# Swapping side chains on a nanobody against a DUF86 protein

The target, a DUF86 domain-containing protein from Bacteroidales: MREEIRNVGRLEHMLQAINVLLEYRDKYSETDIKNDPILFFGFAKHIEIIGEAAYKLTLEYKAQHKEAPWAPIEKMRHILVHGYYKIDKDSVMQVLKEDIEPLKPIIQKLFDEELEKHKDEI

The starting nanobody: QVQLQESGGGLVQPGGSLRLSCAASGFTDEIYAMGWFRQAPGKEREFVAASRWYLGTTNYADSVKGRFTISTDNAKNTVYLQMNSLNSGDTAVYYCAALDAFFRRPRKPEHYDYWGQGTQVTVSS

The predicted pose of the binder on its target:
């Protein structure tokens, strides 16, 4: 499989994780999420999946699509992987409340375009 | 490493307007949010406005809502603060700041890793 076709799957993984985060954010209160260790780490893991998928996008693709905050997204994953014992739960809640939803249309547009570009090869 | 340089400060009469600029250089692909803070003599540095560099979300301090507008031009690596209807309470040194990670709160000055040198804004008749 060509490297560029793998970017379609990475963008899809980002969208899938985004959609899970938004669906489950609406099902639980902030108190529930912060105080249930399974829920909290489930949310943190899906945020990490977004970062990992962004990390695995080709460098050429990211250089051509600077409309997305690739470096901050990747740094988000790095913080979660290396510091989960020290994660500020209020900062995770801020990301859930303020950043995931506006990220969705950016990634959705990129996915739709990349899928269309490579649809005959998938 | 991001470097920030403010410009556009000065002396202005009450009710007047001023536009601040902050040019970013270095590893600007790492910027998540840009913020404006201000510090009057004898006071703590306070939040003015912030913008998500890529996401477009803006936040304003209550004291400046409706009078100040933050905007970005990512092609020029620049953030602006349009300041209208200025009053004496707006007199301060204004600082541009940059934040490079999602798990930081844009309203909190202690969360910003990169700071400009500041530009003086003085509102007097």
């Amino acid at each position: 499989m060509r490297e560029e076709i793998r970017n379609v799957g990475r963008l899809e993984h980002m969208l899938q994780a985004i959609n899970v985060l938004l669906e489950y954010r609406d099902k639980y209160s902030e108190t529930d999420i912060k105080n249930d260790p399974i829920l909290f780490f489930g949310f943190a893991k899906h945020i990490e999946i977004i970062g990992e998928a962004a990390y695995k996008l080709t460098l050429e693709y990211k250089a051509q699509h600077k409309e997305a905050p690739w470096a901050p997204i990747e740094k988000m994953r790095h913080i979660l992987v290396h510091g989960y014992y020290k994660i500020d739960k209020d900062s995770v809640m801020q990301v859930l409340k303020e950043d995931i939803e506006p990220l969705k249309p950016i990634i959705q547009k990129l996915f739709d375009e990349e899928l269309e570009k490579h649809k005959d090869e998938i | 490493q991001v470097q920030l340089q403010e410009s556009g400060g000065g002396l202005v009469q009450p009710g007047g307007s001023l536009r601040l600029s902050c040019a970013a250089s270095g590893f600007t692909d790492e910027i998540y949010a840009m913020g404006w803070f201000r510090q009057a003599p004898g006071k703590e540095r306070e939040f003015v406005a912030a913008s998500r560099w890529y996401l477009g979300t803006t936040n304003y301090a209550d004291s400046v809502k409706g009078r100040f507008t933050i905007s970005t031009d990512n092609a020029k690596n620049t953030v602006y603060l349009q300041m209208n209807s200025l009053n004496s309470g707006d007199t301060a040194v204004y600082y541009c700041a940059a934040l490079d990670a999602f798990f930081r709160r844009p309203r909190k000055p202690e969360h910003y890793d990169y700071w400009g040198q500041g530009t003086q804004v003085t509102v007097s008749s």

The site was a mostly helical surface of the target. Its nonpolar residues, including Pro69, Pro72, Ile73, Met76 and Val95, lay among charged ones such as Lys66, Lys75, Asp88, Glu98 and Asp99. All three of the nanobody's binding loops, CDR1 to CDR3, reached this surface.

Every structure and every effect on binding described here was a computational prediction, not a measurement. Each candidate carried one or two swaps in the binder and was compared with the current lead, the best design up to that point. Residues are numbered sequentially along each chain, without an antibody numbering scheme.

## The CDR2 edge and the middle of CDR3

The first candidate had leucine in place of Thr57, a CDR2 residue that only grazed the target's Glu98 and Pro102. In a word, the prediction was better, and this became the current lead. Leucine packed against both residues, although the binder's Tyr32 stopped packing on the target's Asp99. The longer, nonpolar side chain probably filled a gap that threonine had left.

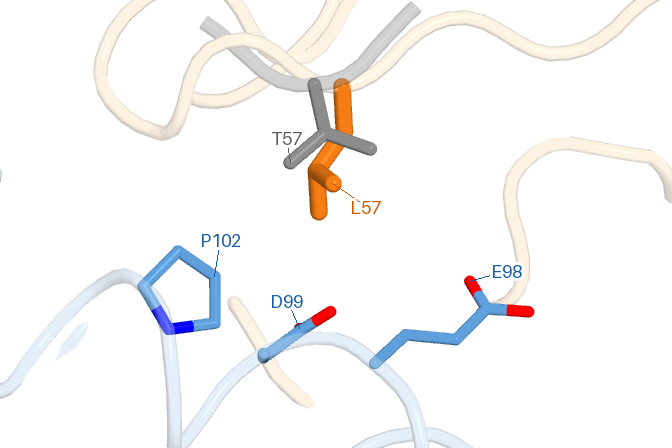
Leucine in place of Thr57 near the target's Glu98, Asp99 and Pro102, with the old side chain gray, the new one orange and target residues blue. Only one of the repeated predictions is pictured each time, with dashes for its possible hydrogen bonds; the discussion ignores those that don't recur across predictions.

Next came glutamate in place of Asp100, which packed against the target's Lys75 from CDR3 and formed a salt bridge with it. The predicted interaction lost a great deal of strength against the current lead. No reliable pose emerged, so contacts could not explain why. Keeping the negative charge was evidently not enough.

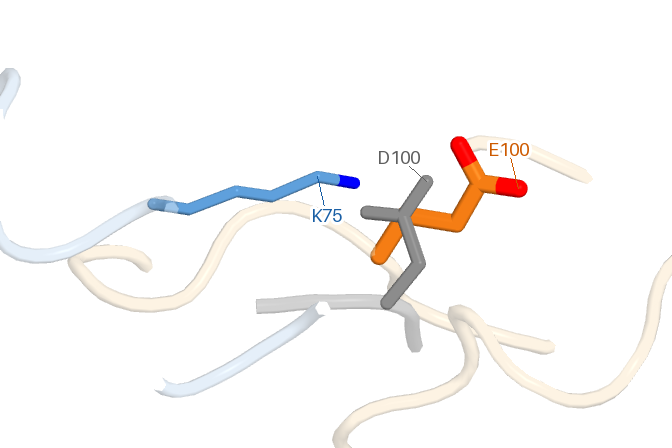
Glutamate in place of Asp100, with the target's Lys75.

Another candidate put lysine in place of Phe102, whose ring lay against the target's Pro69, Pro72, Ile73, Met76, Asp99 and Leu103. With this swap, the complex was expected to be far less stable. The binder could not be placed with confidence, plausibly because burying a charge in a largely nonpolar pocket is costly.

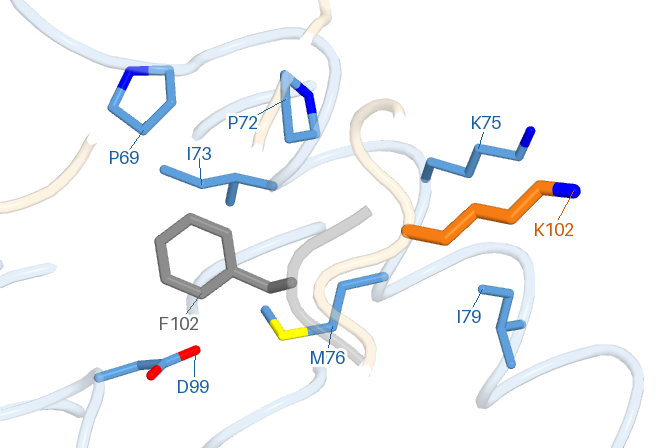
Lysine in place of Phe102, overlaid on the earlier pose among the target's Pro72, Ile73, Met76 and Asp99.

Lysine in place of Phe102 was then paired with threonine in place of Arg104, which only brushed the target's Gln94. The result was a large loss of predicted affinity, again without a trustworthy pose. Lysine alone had done likewise, so little could be learned about the threonine.

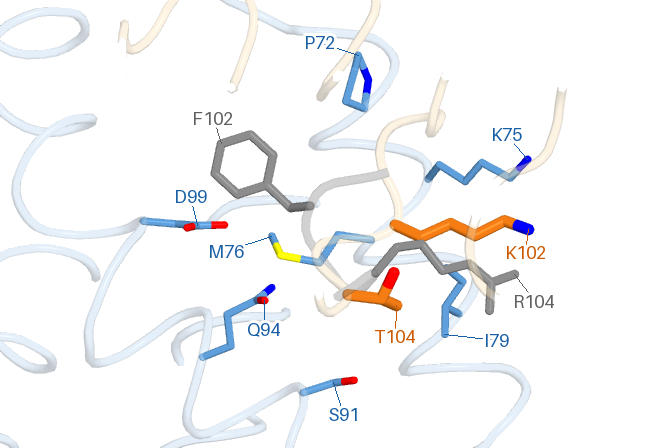
Lysine in place of Phe102 and threonine in place of Arg104, overlaid on the earlier pose near the target's Pro72, Met76 and Gln94.

## CDR2 and the loops beside it

The following candidate combined lysine in place of Tyr54 with isoleucine in place of Pro106. The tyrosine, in CDR2, had rested on the target's Glu67, Ala68 and Pro69, while the proline, in CDR3, hardly reached the target's Gln94. Summed up, the pair was predicted to be better, and both swaps entered the current lead.

Lys54 packed against the target's Lys66 and Pro69 and hydrogen-bonded to the Lys66 backbone, whereas Ile106 still only skimmed Gln94. The binder's Tyr32, Arg52 and Phe102 also gained packing on the target's Asp99, Glu98 and Val95, respectively. A flexible lysine may have suited this target loop, but the two swaps' contributions could not be separated.

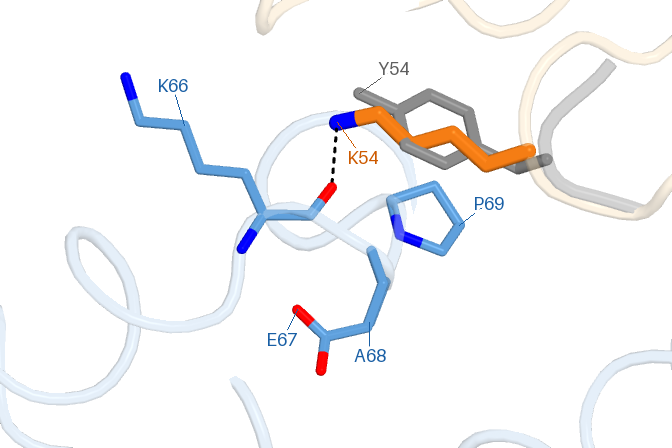
Lysine in place of Tyr54, beside the target's loop from Lys66 to Pro69.

Valine in place of Ile31 was tried together with histidine in place of Arg52. The isoleucine, in CDR1, made only slight contact with the target's Pro72. The arginine, in CDR2, packed on the target's Glu98 and formed salt bridges to Glu98 and Asp99. The modelled interaction was much weaker than the current lead's, and its pose was uncertain. Histidine is shorter and mostly uncharged, making lost salt bridges a likely cause, though valine may have contributed.

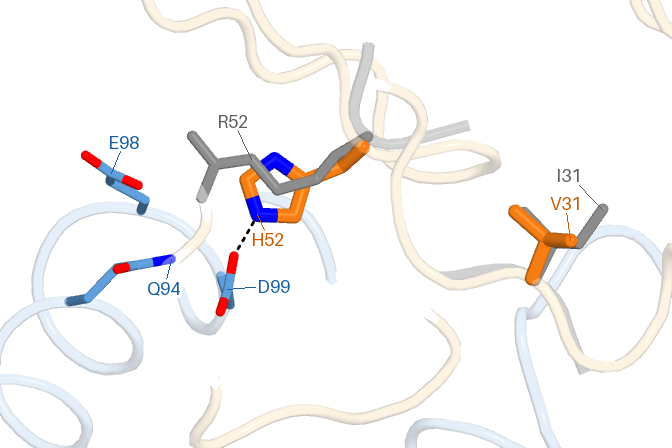
Histidine in place of Arg52 near the target's Glu98 and Asp99, in the candidate that also had valine in place of Ile31.

Glycine in place of Lys54 removed the side chain that met the target's Lys66 and Pro69. The complex was predicted to be much less stable, and no dependable pose was found. Glycine offers no side chain for packing and can loosen a loop, either of which might have mattered.

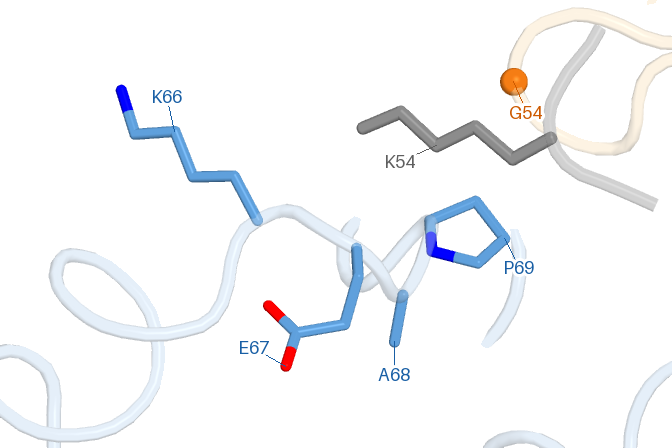
Glycine in place of Lys54, with the target's Lys66, Glu67, Ala68 and Pro69.

Threonine in place of Arg52 changed the partner of the target's Glu98 and Asp99, this time on its own. Predicted affinity fell sharply, and the pose was again unreliable. Together with the histidine result, this suggested that the acidic pair called for a long, positively charged side chain.

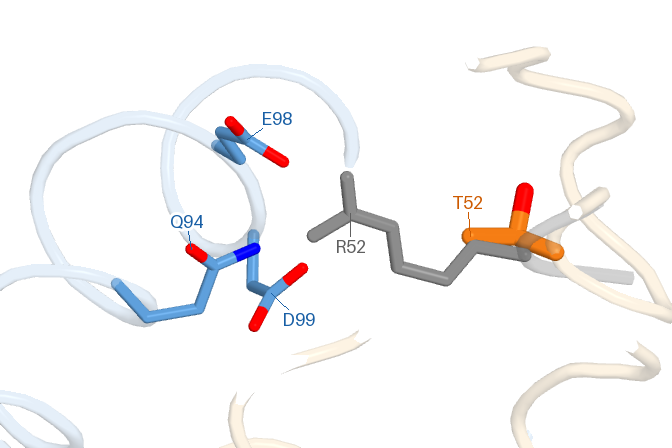
Threonine in place of Arg52, near the target's Gln94, Glu98 and Asp99.

## CDR3 against the helices

In the current lead, the binder's Phe102 packed on the target's Pro72, Ile73, Met76, Val95 and Asp99. One candidate put threonine in its place. The one-word prediction was worse. Threonine hydrogen-bonded to the Pro72 backbone but retained packing only on Met76, and among other shifts the binder's Asp100 lost its salt bridge to the target's Lys75. A small polar residue apparently left too much of the pocket empty.

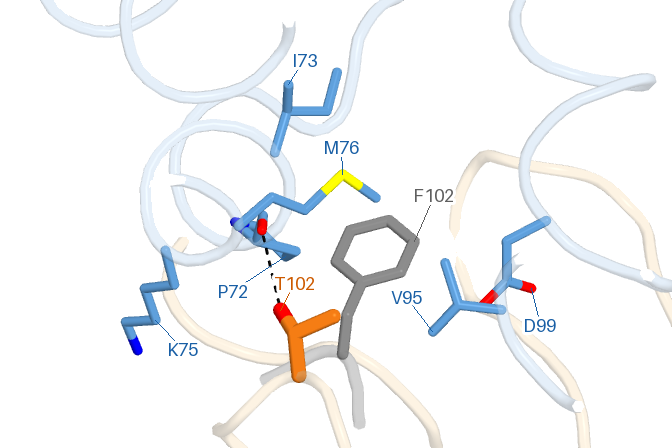
Threonine in place of Phe102, among the target's Pro72, Ile73, Met76 and Val95.

Asparagine in place of Phe102 faced the same pocket. The computed interaction lost strength against the current lead. Asparagine also hydrogen-bonded to the target's Pro72 backbone, but kept none of the ring's packing. The binder's Trp53 settled onto the target's Pro69, Pro72 and Ile73, while Lys54 lost its bond to the target's Lys66. Once more, a hydrogen bond seemed a poor trade for nonpolar bulk.

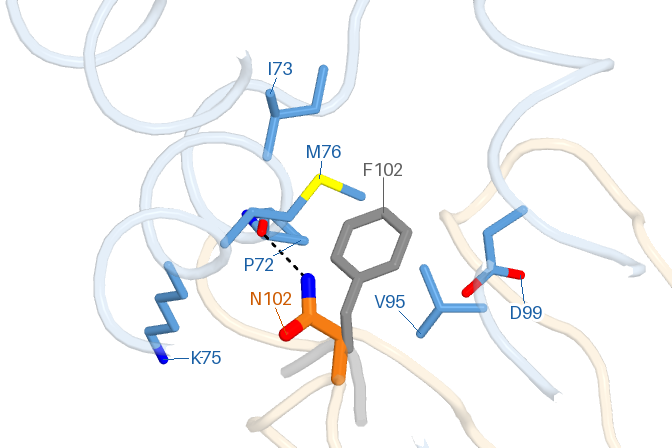
Asparagine in place of Phe102, with the target's Pro72, Ile73, Met76 and Val95.

Farther along CDR3, asparagine went in place of Arg105, which formed a salt bridge with the target's Asp88 and packed on its Asp90 and Ser91. Given this swap, the complex was expected to be less stable. Asparagine made only glancing contact with the target's Ser91 and Gln94, probably lacking both the reach and the charge to engage the aspartates.

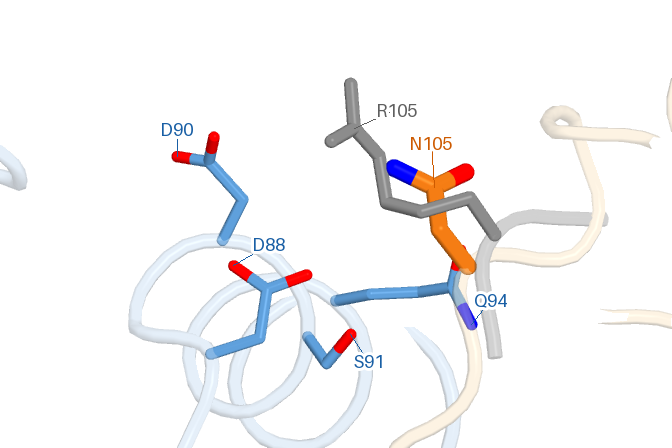
Asparagine in place of Arg105, near the target's Asp88, Asp90, Ser91 and Gln94.

The next candidate had histidine in place of Phe102 and isoleucine in place of Phe103. Beside the pocket held by Phe102, Phe103 covered the target's Ile47, Met76, Ile79, Leu80, Ile87, Ser91, Val92 and Val95, with a backbone hydrogen bond to Ser91. The outcome was a large drop in predicted affinity. Histidine packed only on the target's Lys75, and isoleucine only on its Met76 and Val95. Much of the nonpolar core appeared to have been uncovered, though neither swap could be blamed alone.

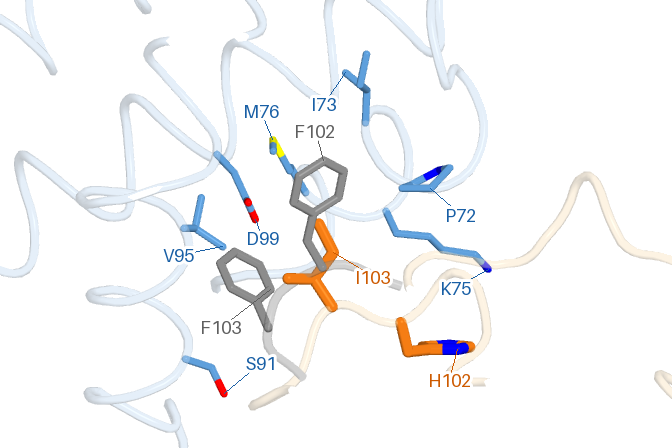
Histidine in place of Phe102 and isoleucine in place of Phe103, near the target's Lys75, Met76, Ser91 and Val95.

Methionine in place of Phe102 was the next occupant of the pocket around the target's Ile73 and Met76. The prediction, in a word, was better, and the swap joined the current lead. Methionine packed on the target's Ile73, Met76, Asp99 and Leu103, and its backbone hydrogen-bonded to that of Pro72. Some packing was lost elsewhere, including that of the binder's Phe103 on the target's Ile79 and Leu80. Being long, uncharged and flexible, methionine probably filled the pocket while letting the backbone approach the helix.

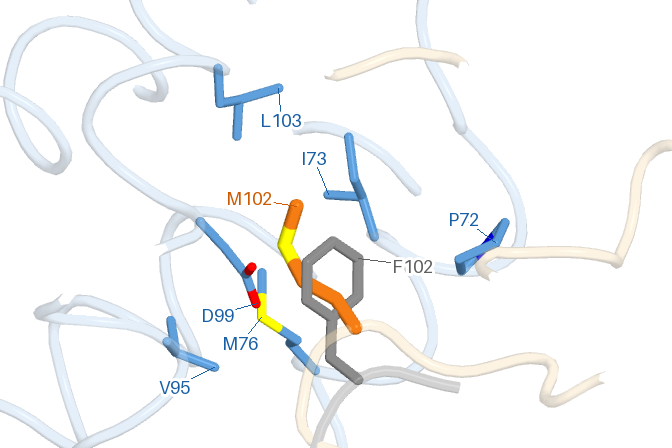
Methionine in place of Phe102, among the target's Pro72, Ile73, Met76, Asp99 and Leu103.

## Around the target's Pro69, Pro72 and Lys75

Leucine in place of Lys54 replaced a residue that packed on the target's Pro69 and hydrogen-bonded to its Lys66 backbone. The predicted interaction kept about the same strength, and the current lead retained lysine. Leucine gave up the hydrogen bond but packed on the target's Glu67 and Pro69. This suggested that packing on the loop could make up for the bond.

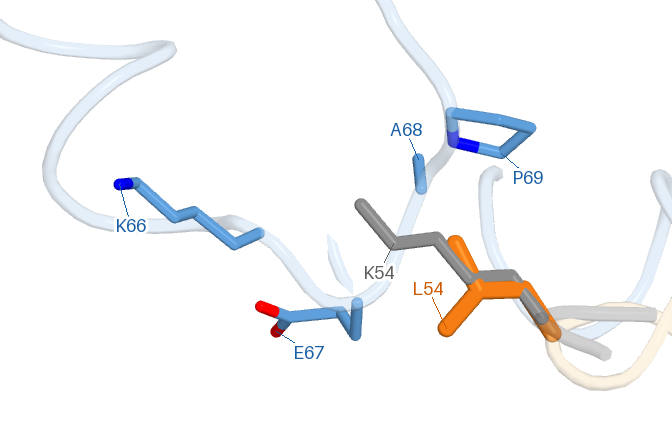
Leucine in place of Lys54, beside the target's Lys66, Glu67 and Pro69.

In CDR1, glycine went in place of Tyr32, which lay on the target's Pro69 and Pro72 and hydrogen-bonded to its Asp99. With glycine there, the complex was predicted to be far less stable. No convincing pose remained, presumably because both the ring and its hydroxyl were gone.

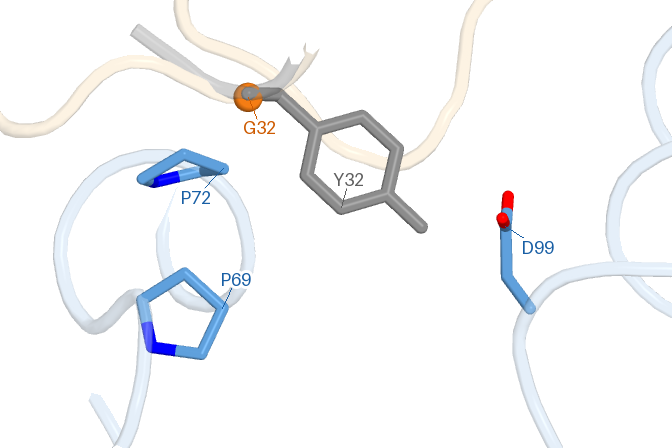
Glycine in place of Tyr32, with the target's Pro69, Pro72 and Asp99.

Arginine in place of Tyr32 put a long, charged side chain by the same prolines and aspartate. It brought a large loss of predicted affinity and left the pose uncertain. Although arginine could in principle pair with the target's Asp99, both results here pointed to the value of an aromatic ring against the prolines.

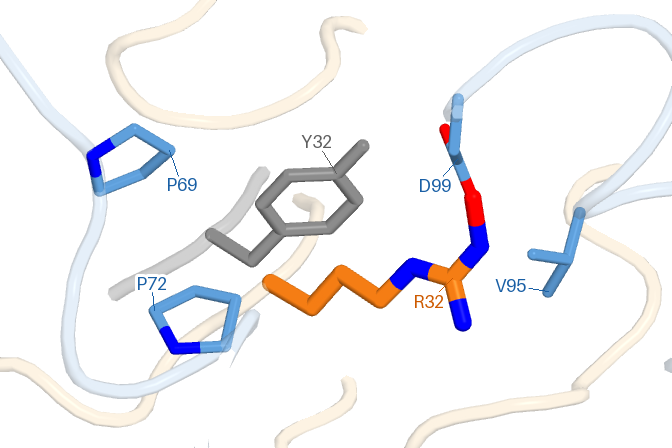
Arginine in place of Tyr32, near the target's Pro69, Pro72, Val95 and Asp99.

Arginine was also tried in place of Asp100, which held the target's Lys75 through a salt bridge and a backbone hydrogen bond. In short, the prediction was better, and this candidate became the current lead. Arginine packed on Lys75 despite bringing like charges close together. The binder's Tyr32 gained a hydrogen bond to the target's Gln94, and its Leu57 and Met102 gained packing on the target's Glu98 and Pro72, respectively, while some other packing was lost. These shifts may have helped, but the contacts did not clearly explain the gain.

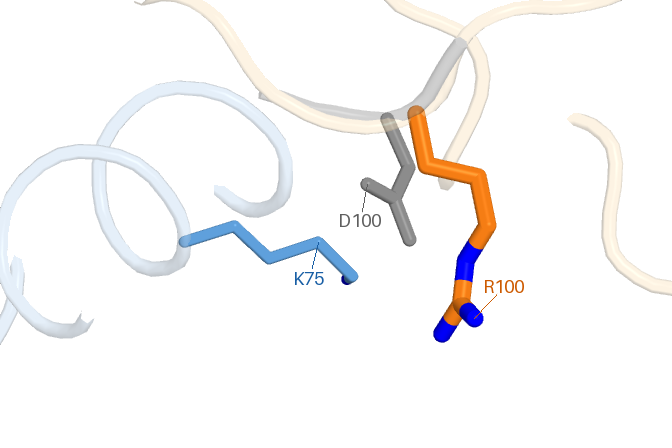
Arginine in place of Asp100, with the target's Lys75.

Tyrosine in place of Lys54 restored the starting residue where lysine had been touching the target's Pro69 and Lys66 backbone. The modelled interaction was far weaker than the current lead's. Tyrosine now packed on the target's Pro69 and Pro72 and hydrogen-bonded to its Asp99. Meanwhile, the binder's Tyr32 lost its packing on Pro72, and its Asp29 lost a salt bridge to the target's Lys66. In this setting, the ring seemed to intrude on Tyr32's place and shift the binder.

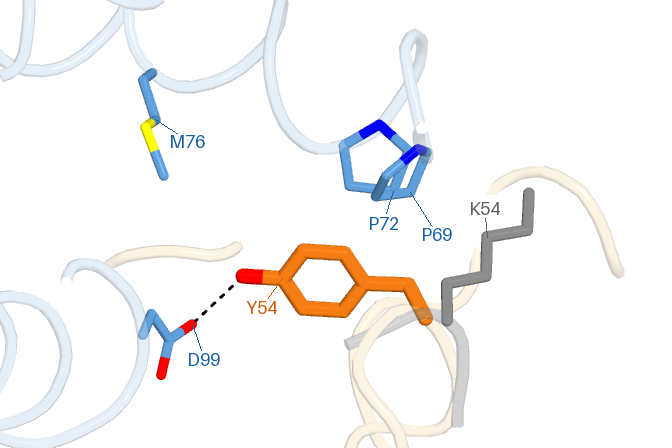
Tyrosine in place of Lys54, with the earlier binder overlaid on the new pose near the target's Pro69, Pro72, Met76 and Asp99.

## The whole interface

The best design overall carried Lys54, Leu57, Arg100, Met102 and Ile106. It was predicted to bind far better than the starting nanobody, with a confidently modelled interface.

Its sequence: QVQLQESGGGLVQPGGSLRLSCAASGFTDEIYAMGWFRQAPGKEREFVAASRWKLGLTNYADSVKGRFTISTDNAKNTVYLQMNSLNSGDTAVYYCAALRAMFRRIRKPEHYDYWGQGTQVTVSS

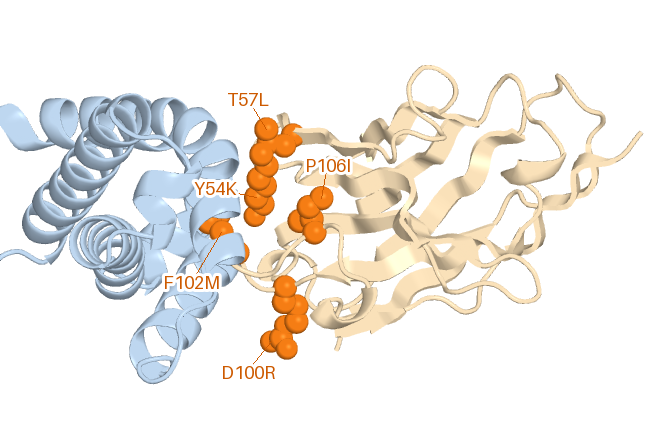
The final complex, with the target pale blue, the binder pale orange and side chains that differ from the start as orange spheres.

The predictions favored a nonpolar core supplied by CDR3. Binder position 102 did best with methionine, followed by phenylalanine, against the target's Pro72, Ile73 and Met76. The binder's Phe103 covered the adjoining patch, though it was never swapped alone.

Around that core, they favored the binder's Tyr32 against the target's Pro72 and Asp99, Arg52 against Glu98 and Asp99, and Arg105 against Asp88 and Asp90. Leucine suited binder position 57, beside the target's Pro102, and either lysine or leucine suited position 54, beside its Pro69. Position 100 did best with arginine and poorly with glutamate, so charge pairing with the target's Lys75 was a poor guide.

By these predictions, a binder should avoid polar or charged side chains at 102, glycine or tyrosine at 54, giving up the ring at 32, and short, neutral replacements for the arginines that face the target's acidic patches.